Scientist: This nanobody covers a largely helical surface of a DUF4375 domain-containing protein from an Actinomycetales bacterium.

The target is: MPDLDATEVWDRAIEYLADGLPEDAGYGDRHLTEALSVNGAIEANGMEQVFEAHDLAEAIIAFHWFGLVDVAEFLEEAPSRIGTNLDEDEEEDASNEYYDLEVVDRLAEALEEKLETNPEAFLPL

The starting nanobody is: QVQLQESGGGLVQAGGSLRLSCAASGSTSNIKLMDWDRQAPGKQRELVATITSSGLTEYADSVKGRFTISRDNAKNTVYLQMNSLKPEDTAVYYCNAMVETSSGLVDDYWGQGTQVTVSS

Co-folded model of the target and the binder:
């Protein structure tokens, strides 16, 4: 039985977005926080601005680690495939491709699985 | 199934270097990510370095600038070049591979570990 509650680990990662990761954060906490940071930036700012403003490598690695391989590969390919100087329709299409991946719901499910299989990756509560 | 074999561990003086290898065999075509983890006595296992199938890398803060992960796709082998070793790097180092299954799930495979000991 895991000692960690997925909702509490998730909520703690949200706090880390605002406050910063502690030096002793688990590597699972770091992956979750980076995935949530990039997802939040896409939801707030759209795809093009995120590609220009963010180093996506950590998020791509995080999504691979959570087993969301299609999300990771989408983010890896998107800067070159989607490009820059998007008009309004192009930006909407790019955002819809991302939203169709259902990242938040799938990440929450993956977190539950990782807490069972890799509890050591997360700080105790 | 994937099998992982680590090699290259040993005893080295502080400031020295070692190169670890992790050879993957079996059904290796769907390996999406390979890690080096380490576990020191009395500590939890920690992630040291990561490399994706496309070559993206990530490192623990404690090893940035000193360790380099790389891979040889032709040999299905991942390397960890460890420079400027410190006594606190002493641990058993484990290789992990994350493999995407046909159902879209991910399975983890682990090697048996290789000991690295850094003397002061």
């Amino acid at each position: 039985m895991p000692d960690l509650d997925a909702t509490e680990v998730w909520d703690r990662a949200i706090e880390y977005l605002a406050d910063g990761l502690p030096e002793d954060a688990g590597y699972g906490d770091r992956h979750l926080t980076e995935a949530l940071s990039v997802n939040g930036a896409i939801e707030a700012n759209g795809m093009e601005q995120v590609f220009e403003a963010h180093d996506l490598a950590e998020a791509i690695i995080a999504f691979h680690w959570f087993g969301l391989v299609d999300v990771a590969e989408f983010l890896e390919e998107a800067p070159s495939r989607i490009g820059t100087n998007l008009d309004e329709d192009e930006e909407e299409d790019a955002s819809n491709e991302y939203y169709d991946l259902e990242v938040v719901d799938r990440l929450a499910e993956a977190l539950e699985e990782k807490l069972e299989t890799n509890p050591e990756a997360f700080l105790p509560l | 199934q994937v099998q992982l074999q680590e090699s290259g561990g040993g005893l080295v003086q502080a400031g020295g270097s070692l190169r670890l290898s992790c050879a993957a065999s079996g059904s290796t075509s769907n390996i999406k990510l390979m890690d080096w983890d380490r576990q020191a006595p009395g500590k939890q296992r920690e992630l040291v370095a990561t490399i994706t199938s496309s070559g993206l890398t990530e490192y623990a803060d404690s090893v940035k600038g000193r360790f380099t992960i790389s891979r040889d796709n032709a040999k299905n082998t991942v390397y960890l070049q460890m420079n400027s070793l410190k006594p606190e790097d002493t641990a058993v180092y484990y290789c992990n591979a994350m493999v995407e299954t046909s159902s879209g799930l991910v399975d983890d495979y682990w090697g048996q570990g290789t000991q690295v000991t850094v003397s002061s």

What does that surface offer?

Colleague: With each chain numbered sequentially, rather than by antibody convention, target I60, I61, H64, W65 and V69 form a mostly nonpolar patch bordered by glutamates. All structures and binding outcomes here are computed; none is measured.

Scientist: Binder S54 hydrogen-bonds to target E76, L56 rests on target A57, I60 and I61, and M98 on target W65. Binder E58 hydrogen-bonds to target H31 and touches target I61. Does S54->D + L56->K + E58->Y + M98->G hold the target more firmly?

Colleague: No, far less firmly, by prediction. No reliable pose emerges. Aspartate may repel target E76, while lysine and glycine probably sacrifice nonpolar packing.

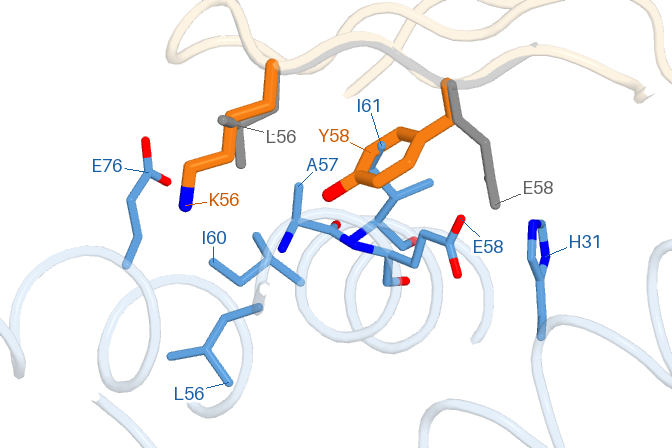
Binder E58->Y + L56->K near target H31, I60 and I61, with old side chains gray, new ones orange and target residues blue. The close-ups each come from a single predicted structure, whose polar contacts are dashed; the text follows the consensus of the predictions, so the two can differ.

Scientist: Binder L56 covers the target isoleucines, and E100 touches target V69. Does binding get worse or better with L56->I + E100->W?

Colleague: Much worse, most likely, with no dependable placement. Isoleucine's different branching or tryptophan's bulk could spoil the fit.

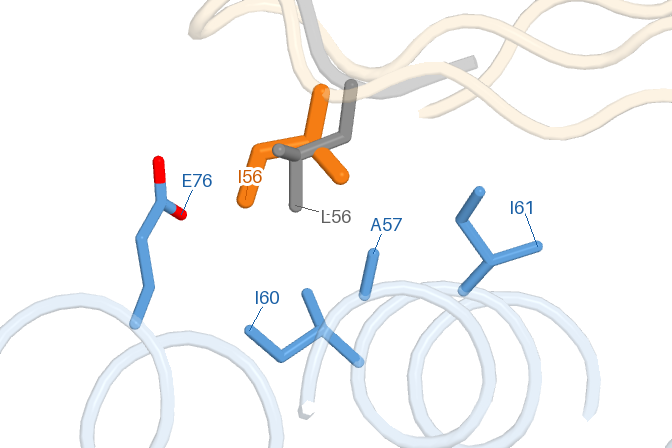
Binder L56->I beside target A57, I60 and I61.

Scientist: Binder S53 has no steady contact, and T57 grazes target I61. Does S53->I + T57->A make a better or worse binder?

Colleague: Neither; predicted binding stays comparable, so the start remains the current lead. Both positions stay peripheral. Binder R45 gains a salt bridge to target E120, perhaps offsetting lost contacts with target H64 and H31.

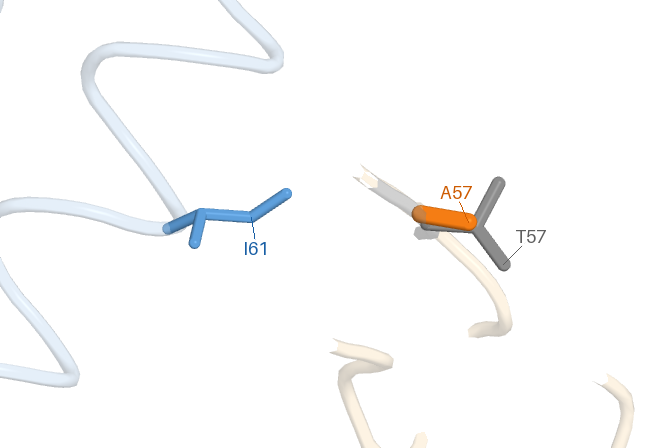
Binder T57->A beside target I61.

Scientist: Binder K32 touches target V69 and salt-bridges to target E73, V106 meets target G67, and S54 and L56 hold their CDR2 contacts. Is K32->H + S54->T + L56->S + V106->T worth pursuing?

Colleague: No, it is predicted to bind far worse, without a convincing pose. Losing lysine's charge and leucine's nonpolar surface may both matter.

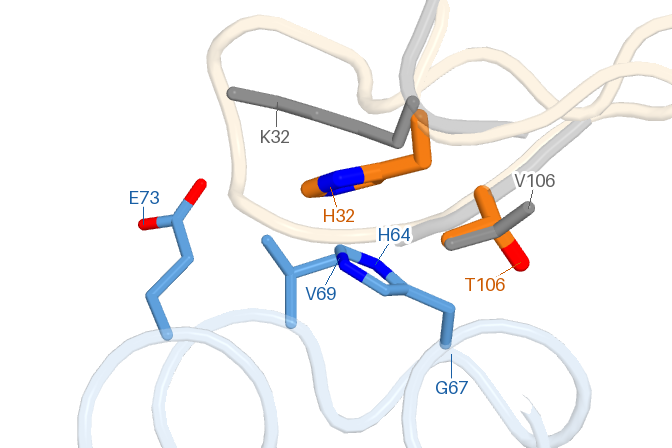
Binder K32->H + V106->T near target G67, V69 and E73.

Scientist: Binder M98 lies against target W65, while D108 lacks a steady partner. Does M98->L + D108->N tighten the hold?

Colleague: No, the expected hold is far weaker, and the pose uncertain. Branched leucine may fit the tryptophan less well than flexible methionine, though neither replacement is isolated.

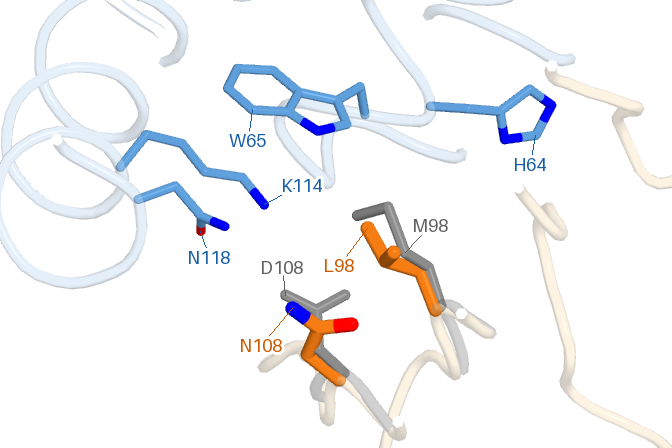
Binder M98->L + D108->N near target W65, K114 and N118.

Scientist: With binder M98 on target W65 and E100 on target V69, is binding worse or better after M98->H + E100->Q?

Colleague: Better, most likely, and this becomes the current lead. Both contacts persist, although binder E58 loses target H31 and I61. Histidine's ring may suit the tryptophan, and glutamine removes a negative charge facing an acidic target.

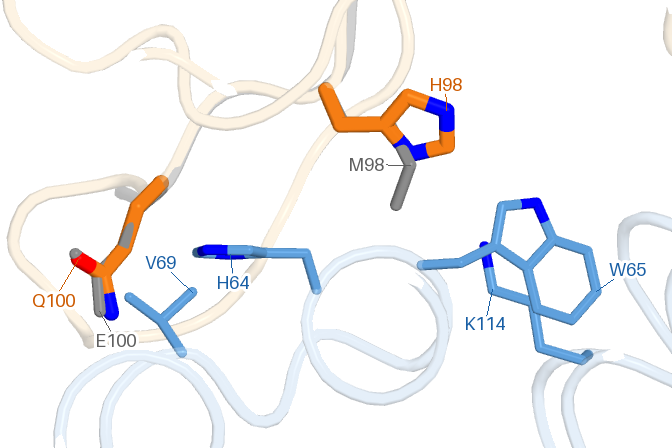
Binder M98->H + E100->Q near target W65 and V69.

Scientist: In CDR3, binder D107 has no steady contact, and D108 brushes target K114 and N118. Does D107->S + D108->Q give a better or worse binder?

Colleague: A better binder, as modelled, and both replacements carry forward. The contacts are unchanged and don't explain it; shedding two negative charges may ease general repulsion.

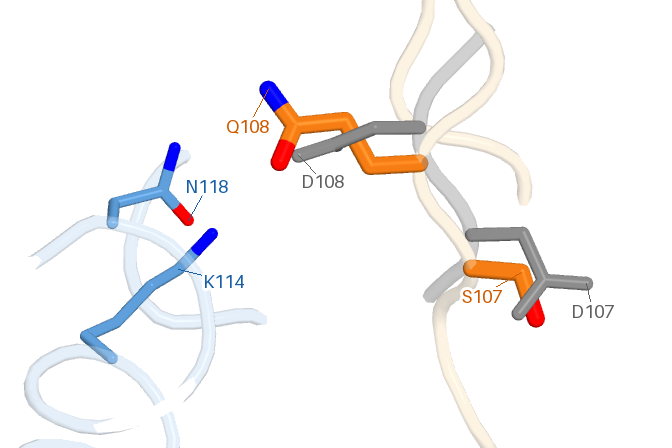
Binder D107->S + D108->Q near target K114 and N118.

Scientist: Binder L33 nestles against target H64 and W65, and S54 bonds to target E76. Is L33->N + S54->E worth pursuing?

Colleague: No, computed binding is far worse, with no trustworthy pose. Asparagine probably covers those rings poorly, and glutamate would face another acid.

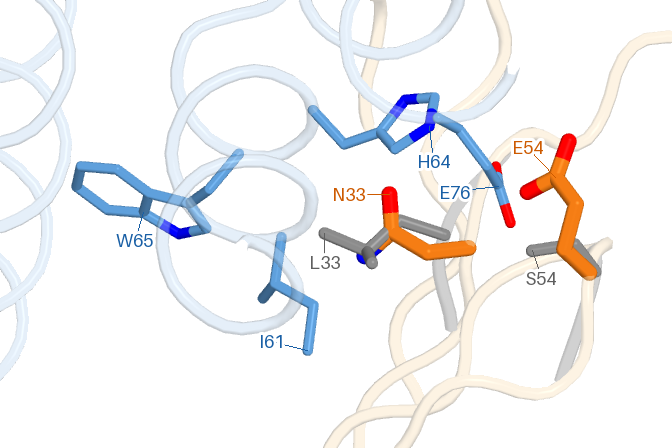
Binder L33->N + S54->E near target H64, W65 and E76.

Scientist: Binder E58 now sits near the like charges of target E34 and E58, while binder S54, L56 and V106 keep their original partners. Does S54->K + L56->N + E58->Y + V106->T grip more firmly than the current lead?

Colleague: No, far less firmly in the prediction, which settles on no pose. The charge changes look helpful, but losing leucine's packing may outweigh them.

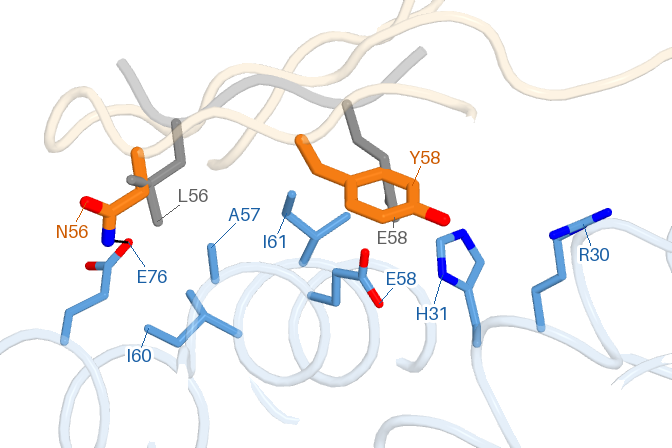
Binder E58->Y + L56->N near target R30, E58, I60 and I61.

Scientist: Binder L33 and H98 both touch target W65, and L33 also meets target H64. Does binding worsen or improve with L33->I + H98->K?

Colleague: It most likely worsens sharply, leaving no credible pose. Lysine may be unwelcome near target K114, and isoleucine could alter the fit against the rings.

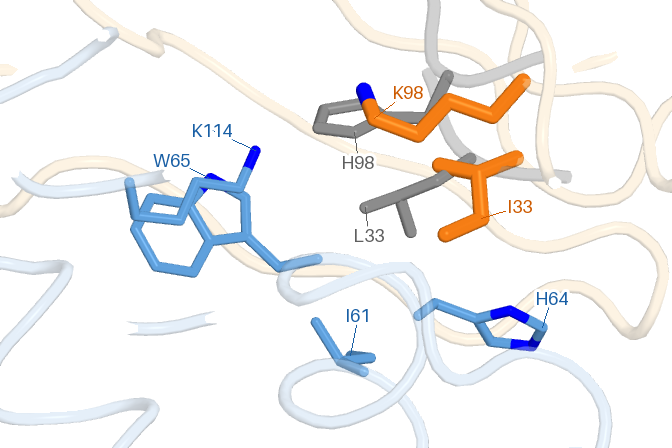
Binder L33->I + H98->K near target H64, W65 and K114.

Scientist: Binder M34, T101, S103 and L105 all lack steady contacts. Does M34->T + T101->D + S103->T + L105->R make a better or worse binder?

Colleague: A better one, by prediction, and it becomes the current lead. Only R105 reaches the target, grazing its E113. Binder H98 gains hydrogen bonds to target K114 and the backbone of target W65, so the replacements may act together by repositioning CDR3.

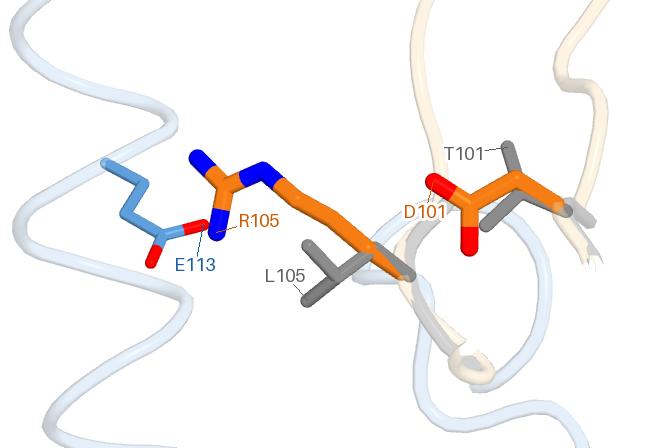
Binder L105->R + T101->D with target E113.

Scientist: Binder L33 still covers target H64 and W65, and S54 bonds to target E76. Is L33->Q + S54->N a step worth taking?

Colleague: No, it is expected to bind far worse and cannot be placed reliably. Neither replacement adds charge, which suggests lost nonpolar packing or poor fit.

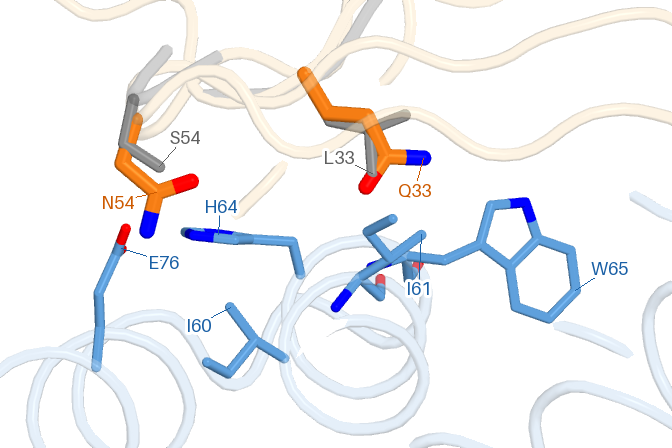
Binder L33->Q + S54->N near target H64, W65 and E76.

Scientist: Binder K32 pairs with target E73, next to L33 on the target's rings. Does K32->S + L33->I leave the target more firmly bound?

Colleague: No, less firmly, as modelled. Binder I33 keeps both ring contacts, but S32 only skims target H64 and V69, and binder H98 loses its backbone bond. The missing salt bridge is a plausible cause.

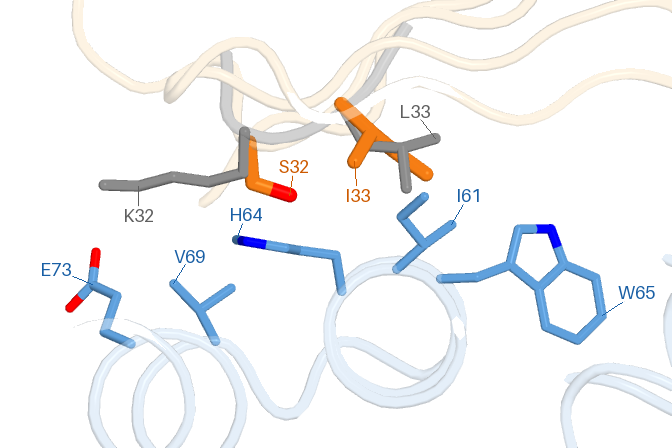
Binder K32->S + L33->I near target H64, W65, V69 and E73.

Scientist: Binder S54 hydrogen-bonds to target E76, while Y59 has no regular partner. Is binding worse or better with S54->F + Y59->A?

Colleague: Worse, most likely. Phenylalanine leans on target E76 but cannot replace the hydrogen bond, and binder H98 again loses its backbone bond. Removing tyrosine might also unsettle CDR2.

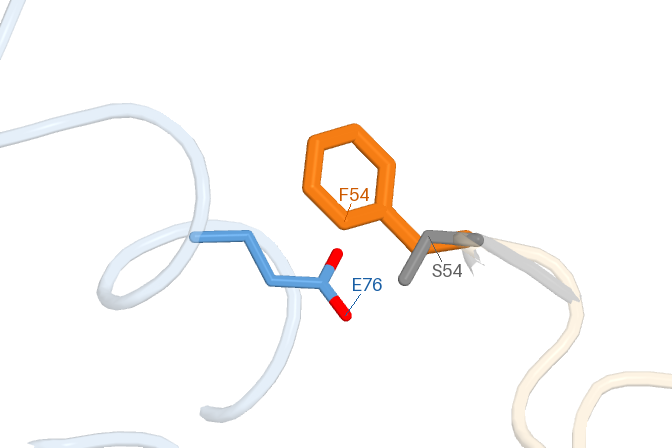
Binder S54->F beside target E76.

Scientist: Binder H98 bonds to target W65 and K114, and R105 grazes target E113. Does H98->Y + R105->I yield a better or worse binder?

Colleague: A far worse binder, the predictions say. Binder Y98 sits on target I60 and H64 instead, I105 has no steady contact, and binder Q44 and Q108 lose contacts with target E120 and N118, respectively. The larger ring may force a different pose.

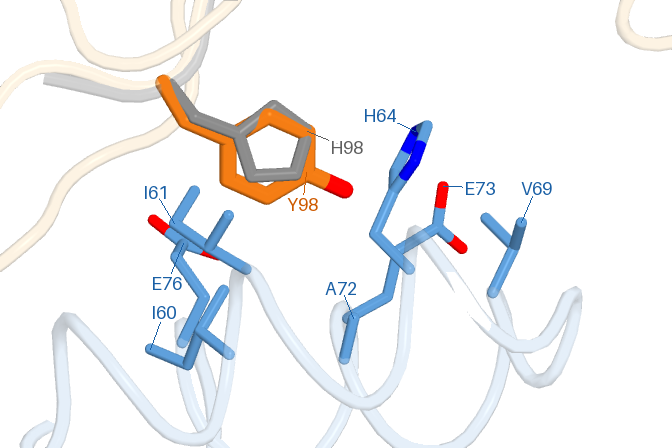
Binder H98->Y near target I60 and H64.

Scientist: Binder L33 rests on target H64 and W65, and Y59 makes no steady contact. Is L33->P + Y59->F worth pursuing?

Colleague: No, predicted binding is far worse, with no clear pose. Proline probably shrinks the packing surface and distorts CDR1.

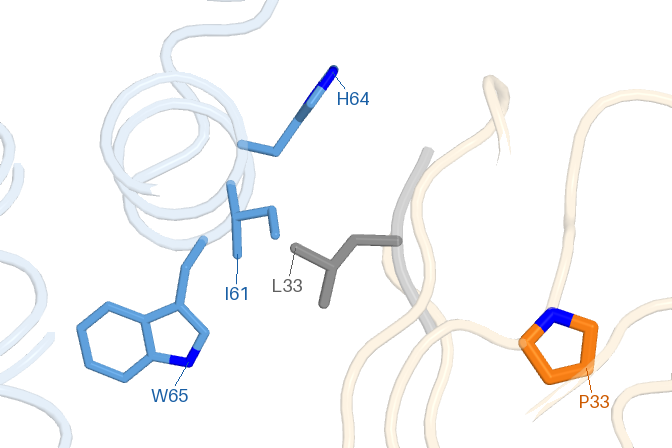
Binder L33->P near target I61, H64 and W65.

Scientist: Which design comes out best overall?

Colleague: The one carrying M34->T + M98->H + E100->Q + T101->D + S103->T + L105->R + D107->S + D108->Q. It has a confidently modelled interface and is predicted to bind far better than the start.

Its sequence is: QVQLQESGGGLVQAGGSLRLSCAASGSTSNIKLTDWDRQAPGKQRELVATITSSGLTEYADSVKGRFTISRDNAKNTVYLQMNSLKPEDTAVYYCNAHVQDSTGRVSQYWGQGTQVTVSS

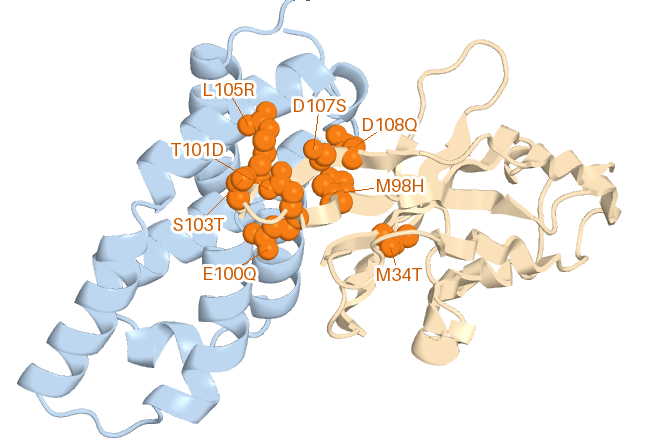
The whole final complex, with the target pale blue, the binder pale orange and side chains that differ from the start as orange spheres.

Scientist: What does this target want from a binder?

Colleague: The predictions favor leucines at binder 33 and 56, covering target H64 and W65 and target A57, I60 and I61, respectively. At the acidic rim, they favor binder K32 for a salt bridge to target E73 and the small hydroxyl of S54 for target E76. In CDR3, they favor H98 against target W65 and K114, neutral Q100 on target V69, and uncharged polar residues at 107 and 108, with Q108 hydrogen-bonding to target T117 and N118.

They disfavor polar substitutes for either leucine, acids or bulk at binder 54, and glycine, leucine, lysine or tyrosine at 98. Every step combines replacements, so these individual preferences remain inferences. Overall, the predictions favor preserving the CDR1 and CDR2 contacts while making CDR3 less acidic.